Side-chain edits to a nanobody against a DUF1971 protein

The starting design is a nanobody modelled against a DUF1971 domain-containing protein from Pseudovibrio japonicus. Every structure and every effect on binding here is computed, and none is measured. Residues are numbered sequentially along each chain, without an antibody numbering scheme.

Target: MPLLDLKLPDGVVKYSTTKEFSEGSFPKALERDHSTKPGVWGVLCVTSGSVVFHDVKLNETREIQTGEKQVILPETLHSARASKDARFFVEFYSANQEQPKGAAEEGA

Starting design: QVQLVESGGGLVQAGGSLRLSCAASGFTIGRHPTYWYRQAPGKEREWVAAIIWPFDIIEYADSVKGRFTISRDNAKNTVYLQMNSLKPEDTAVYYCYVVSLKEYWGQGTQVTVSA

Computed backbone of the complex, before any changes:
């Protein structure tokens, strides 16, 4: 299945995000195979430059350009290699188990 | 109410150690990316360390690798920064930073390293 075709399932909501990464703040560990915890989807959002994303289980690679997004499946090994000028962040999605409804004030 | 409270700063001689704490209330800190930043007088705030639970990733700025260790204790809802082999250039206010649905900063804890 092409990486571009991956979608978030119905019923997950954003609960967290990383800070925006750039040159000097890019965790080198992202370039090695790593995975998300069970029940946690990611969305890689590229705001500048490009990021080469590889999913080990699907054996698929995609270069994600500025303004594009990539769904990251739970528990799958993946890696990311950012261009020198890249800026990007990762949103995290799960079933809304940890957040009381009133604690999500982003919508106000 | 979401709150981050840093503690454990102080005055220490070069070569010494300190352990900073970032205690969270109003949310489960261990499920969110958590960062330590620092700001020395007259300088821009700089990133020091990160613990990114969803990826199980820990990373450090080059200037502190091998000397600082970030960790967490989920039972206490707290993230730590163990600082060893401290140098005068580590003198700064240290801030805990979490991004969840919003950005949250603690008020900071002062670390002063004397020669």
């Amino acid at each position: 299945m092409p990486l571009l075709d991956l979608k978030l399932p119905d019923g997950v909501v954003k609960y967290s995000t990383t800070k925006e990464f750039s040159e000097g703040s890019f965790p080198k560990a992202l370039e090695r195979d790593h995975s998300t915890k069970p029940g946690v989807w990611g969305v890689l959002c590229v705001t500048s430059g490009s990021v080469v994303f590889h999913d080990v289980k699907l054996n698929e690679t995609r270069e994600i350009q500025t303004g594009e997004k990539q769904v990251i499946l739970p528990e799958t090994l993946h890696s990311a290699r950012a261009s020198k000028d890249a800026r990007f962040f990762v949103e995290f999605y799960s079933a809304n188990q940890e957040q009381p409804k009133g604690a999500a004030e982003e919508g106000a | 109410q979401v709150q981050l409270v840093e503690s454990g700063g102080g005055l220490v001689q070069a070569g010494g150690s300190l352990r900073l704490s970032c205690a969270a209330s109003g949310f489960t800190i261990g499920r969110h990316p958590t960062y330590w930043y620092r700001q020395a007088p007259g300088k821009e705030r700089e990133w020091v360390a990160a613990i990114i639970w969803p990826f199980d990733i820990i990373e450090y700025a080059d200037s502190v690798k091998g000397r600082f260790t970030i960790s967490r204790d989920n039972a206490k809802n707290t993230v730590y920064l163990q600082m060893n082999s401290l140098k005068p250039e580590d003198t700064a206010v240290y801030y805990c930073y979490v991004v969840s649905l919003k950005e949250y900063w603690g008020q900071g804890t002062q670390v002063t390293v004397s020669a």

The binder's CDR1 and CDR3 loops lie along the target's stretch from K14 to K19. In CDR2, F55 nestles among the target's L30, H34, T36, H78, V90 and F92, while W53, P54 and D56 meet the target's K37. Each round makes one edit to the parent sequence, the best design so far.

The first round makes P33A in CDR1, where the proline rests against the target's T17, T18 and F92. In the prediction, P33A comes out ahead of the parent. The alanine only grazes the target, but the binder's V99 gains a backbone hydrogen bond with the target's T17. Removing the ring may let the backbones settle closer. P33A is carried forward.

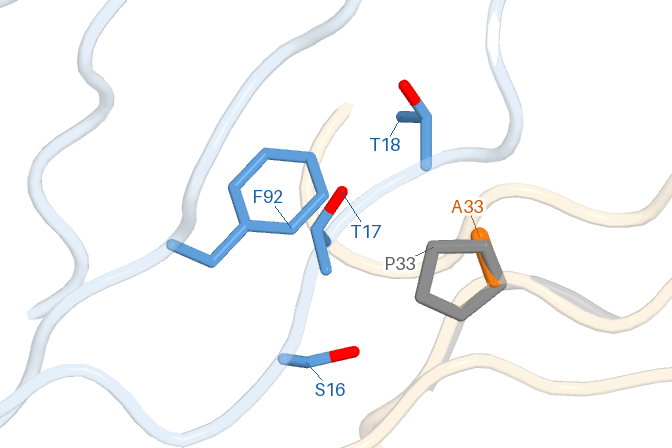
P33A beside the target's S16, T17, T18 and F92, with the old side chain gray, the new one orange and target residues blue. In every panel, a dashed line is a polar contact in that particular model; the description keeps to bonds found in a majority of the models.

V99T changes a CDR3 valine that touches the target's T17 and hydrogen-bonds through its backbone to S16 and T17. The predicted call is better. Threonine keeps the branched shape, lies against the target's T18 and K19, and offers a hydroxyl to the T17 backbone. The binder's S100 also gains hydrogen bonds to T17. A small polar group seems to suit this exposed backbone, and V99T joins the parent sequence.

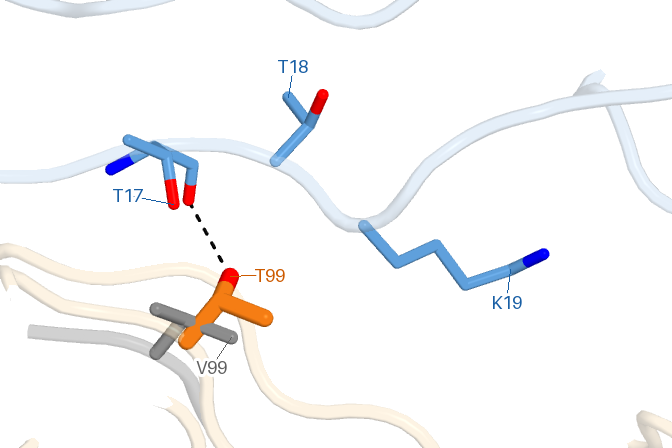
V99T with the target's T17, T18 and K19.

R31K replaces a CDR1 arginine that contacts the target's Y15 and P100, with a backbone hydrogen bond to Y15. With lysine in place, the binder is expected to bind as before. The lysine merely brushes the target's Y15 and S16, suggesting that the arginine's contacts add little. The parent sequence stays.

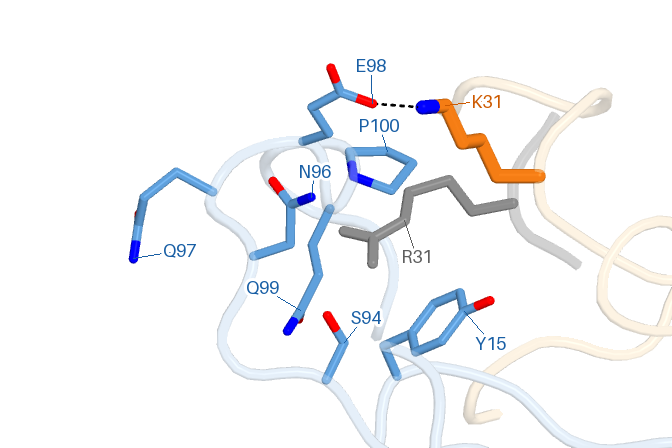
R31K near the target's Y15 and its stretch from N96 to P100.

G30A adds a methyl group to a CDR1 glycine with no steady target contact. With G30A present, the binder's predicted grip is unchanged. The alanine just reaches the target's E106, probably too lightly to matter, and is not kept.

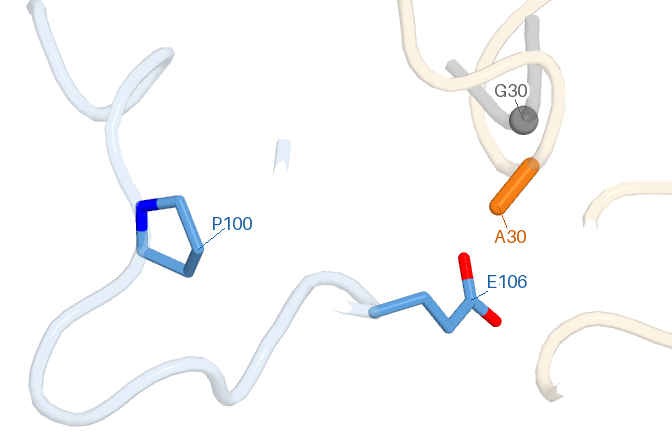
G30A near the target's P100 and E106.

Y35D replaces a CDR1 tyrosine that lies against the target's K19 and hydrogen-bonds to its backbone. Relative to the parent, Y35D makes a far poorer predicted binder. Aspartate still touches K19 and forms a salt bridge with it, but the backbone bond is gone. Pairing charges apparently cannot replace the tyrosine's reach and broad ring, so Y35 stays.

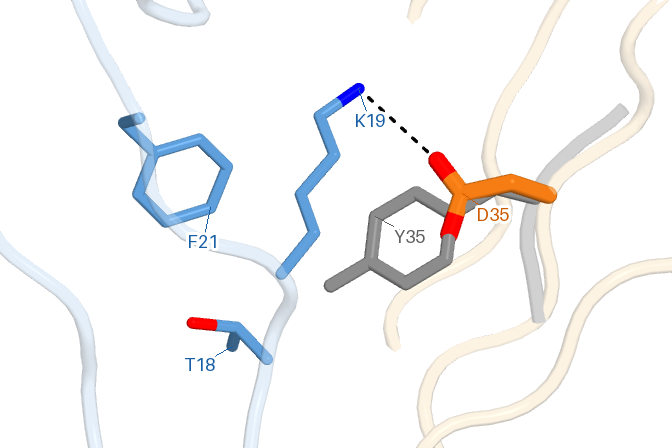
Y35D with the target's T18, K19 and F21.

Y97V alters a CDR3 tyrosine that also leans on the target's K19. Carrying Y97V, the modelled complex appears about as stable as the parent's. Valine hardly reaches the lysine, but the binder's E103 gains a salt bridge to it, which may offset the loss. The edit is set aside.

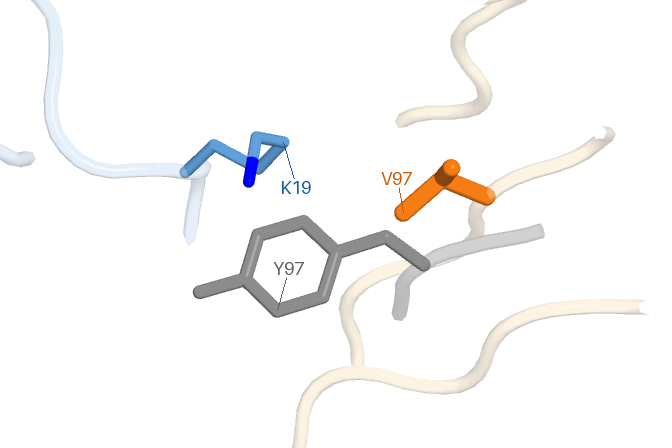
Y97V beside the target's K19.

I52L moves the branch point of a CDR2 side chain in light contact with the target's T18, F21, P27 and F92. If tested, it should come out behind the parent. Leucine skims only F21 and P27. Such faint contacts explain little, though isoleucine's shape may support the loop better. I52 is retained.

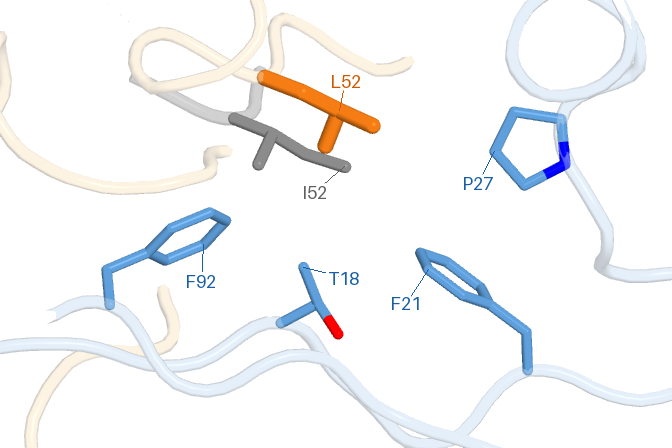
I52L among the target's T18, F21, P27 and F92.

T99S removes the methyl from the CDR3 threonine, which touches the target's T18 and K19 and hydrogen-bonds to S16 and the T17 backbone. The computed verdict is worse. Serine keeps those bonds and adds one to the K19 backbone, but no longer nestles against that lysine. The methyl probably supplies useful packing, and threonine stays.

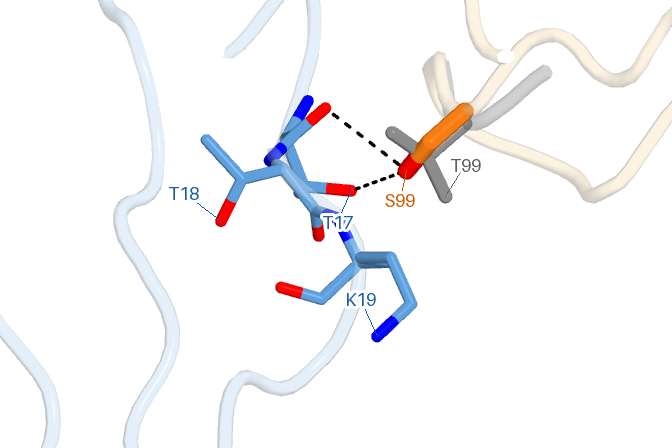
T99S with the target's T17, T18 and K19.

T99I puts a larger, nonpolar side chain in place of that same threonine, between the target's T17 and K19. Once this change is made, the binder is predicted to bind more loosely. Isoleucine touches both residues and keeps main-chain hydrogen bonds, but has no hydroxyl for the T17 backbone. Together with valine and serine, it suggests that this site wants both a hydroxyl and a compact branch. The parent sequence is unchanged.

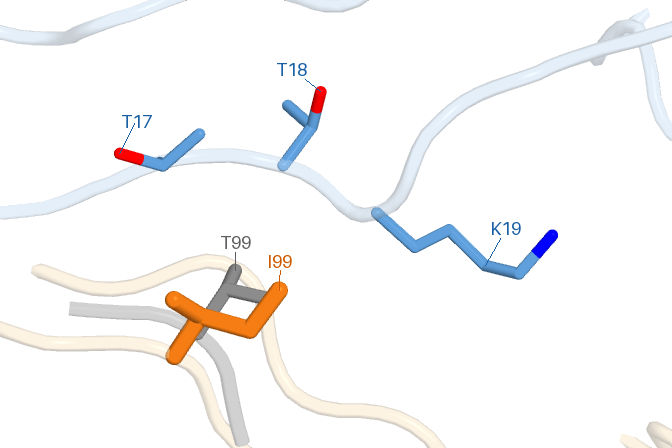
T99I with the target's T17, T18 and K19.

P54L replaces a CDR2 proline that touches the target's F92 and shares a backbone hydrogen bond with K37. With leucine there, the binder's hold is expected to loosen. Leucine keeps both contacts and adds the target's T36 and V40, but the binder's F55 loses touch with F92. Proline may hold the turn that seats F55, and it stays.

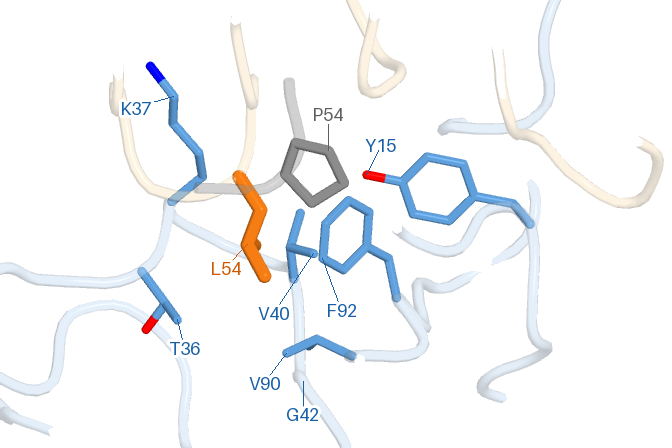
P54L among the target's T36, K37, V40, V90 and F92.

Y35S puts a short side chain in place of the CDR1 tyrosine that touches the target's K19 and bonds to its backbone. Against the parent, it makes a much poorer predicted binder. No reliable pose emerges, so its contacts cannot be read. As with aspartate, the likely problem is losing the long aromatic side chain. The edit is dropped.

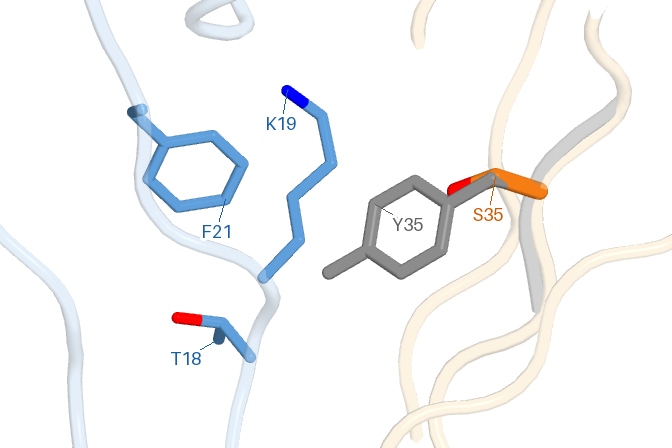
Y35S laid onto the parent's pose, with the target's T18, K19 and F21.

T28S trims a CDR1 threonine that has no consistent contact with the target. With this edit, the predicted complex looks as stable as before. Serine only grazes the target's Q99, and a salt bridge from the binder's D62 to the target's K28 disappears at no evident cost. The parent sequence stays.

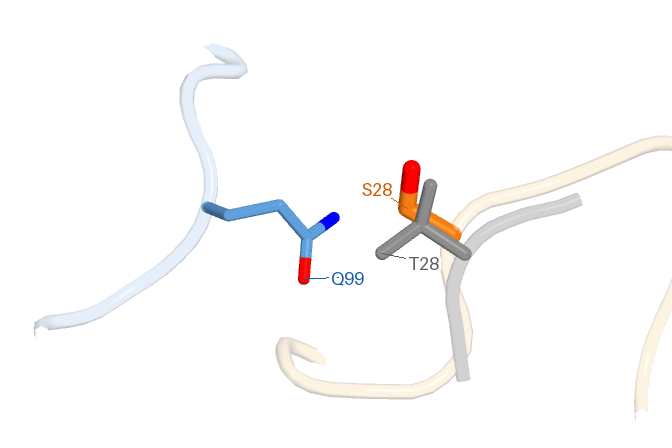
T28S near the target's Q99.

W53E exchanges a CDR2 tryptophan, resting on the target's K37 and V40, for an acid. The prediction puts W53E ahead of the parent. Glutamate gives up V40 but lies along K37 and forms a salt bridge with it, while the binder's D56 loses its own. The binder's S100 and Y104 also gain contact with the target's E106. A flexible acid may suit this lysine better than a bulky ring does. W53E is carried forward.

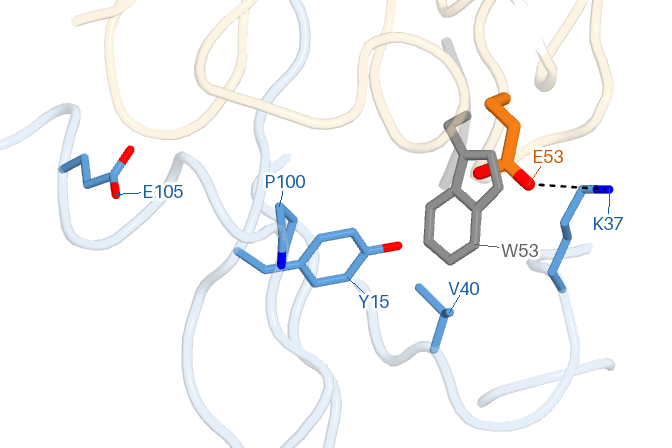
W53E with the target's Y15, K37, V40, P100 and E105.

R31H edits the CDR1 arginine, which now touches the target's Y15 and hydrogen-bonds to the E98 backbone. The predicted call is no real difference. Histidine makes only glancing contact with the target's Y15, S16 and Q97. Like lysine, it points to a tolerant position, and it is not kept.

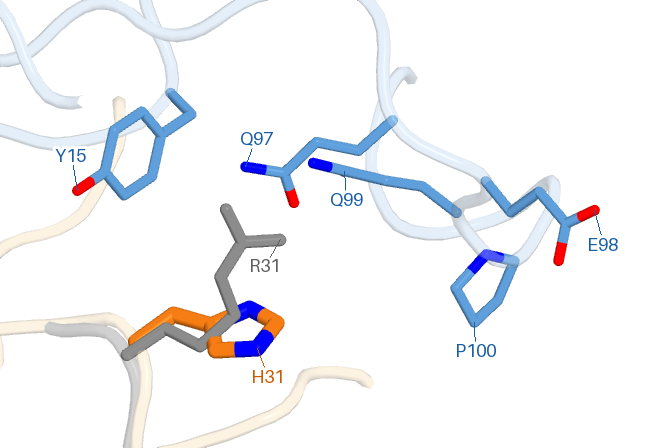
R31H near the target's Y15 and its stretch from Q97 to P100.

G26N changes a CDR1 glycine that shares a backbone hydrogen bond with the target's G102. With asparagine in place, the binder should bind much as before. That bond goes, asparagine brushes the target's E105, and the binder's L101 meets E106. Contacts with this end of the target seem interchangeable. The parent sequence stays.

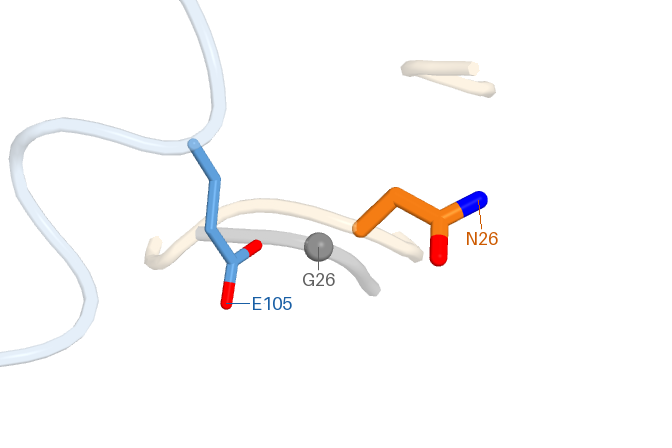
G26N beside the target's E105.

Y97Q swaps the CDR3 tyrosine lying against the target's K19 for a polar amide. With Y97Q present, the predicted hold loosens sharply. Glutamine makes no steady contact, the binder's T99 loses touch with K19, and both T99 and S100 lose a hydrogen bond to the target's T17. Since valine is tolerated on an earlier parent, the position may need nonpolar support for CDR3 more than the ring itself. Y97 stays.

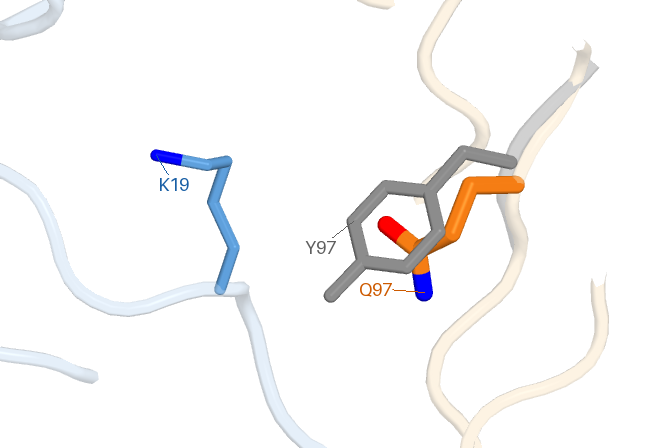
Y97Q beside the target's K19.

T99D places a charge where the CDR3 threonine bonds to the target's T17 backbone and touches T18 and K19. Relative to the parent, it is predicted to be a far poorer binder. Aspartate makes main-chain bonds to S16 and T17 but no salt bridge with K19, and the binder's Y37 and Y97 each lose an interaction with that lysine. A carboxylate lacks threonine's hydrogen-bond donor and methyl, and is probably costly to bury here. The edit is discarded.

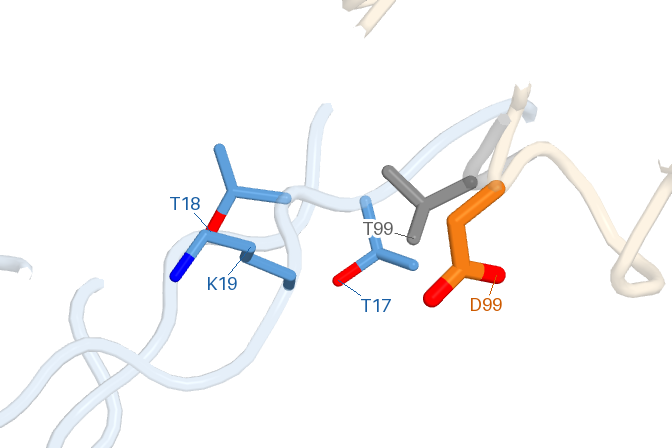
T99D with the target's T17, T18 and K19.

The best design overall carries P33A, W53E and V99T. It is predicted to bind far better than the starting design, with a confidently modelled interface.

Final design: QVQLVESGGGLVQAGGSLRLSCAASGFTIGRHATYWYRQAPGKEREWVAAIIEPFDIIEYADSVKGRFTISRDNAKNTVYLQMNSLKPEDTAVYYCYVTSLKEYWGQGTQVTVSA

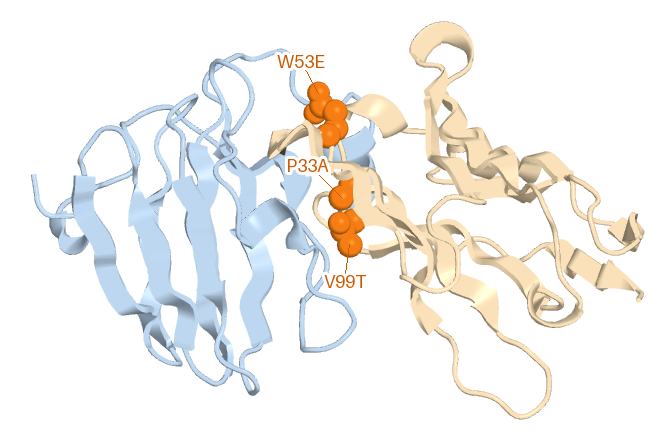
The final complex, with the target pale blue, the binder pale orange and the side chains that differ from the start as orange spheres.

Along the target's S16 to K19 stretch, the predictions favor close backbone contact, with a small alanine at binder position 33 and threonine at 99. Serine, valine, isoleucine and especially aspartate all do less well at 99. Around the target's K19, they favor tyrosine at binder position 35 and tyrosine or valine at 97. Short polar side chains at 35 and glutamine at 97 are best avoided.

Charge appears to help only in the right place: glutamate at binder position 53 suits the target's K37, whereas aspartates near K19 fare badly. In CDR2, the predictions also favor isoleucine at 52 and proline at 54 over leucine. The binder's F55 remains in its largely hydrophobic pocket, although no edit tests it. Binder positions 26, 28, 30 and 31 accept the edits tried with no clear predicted gain.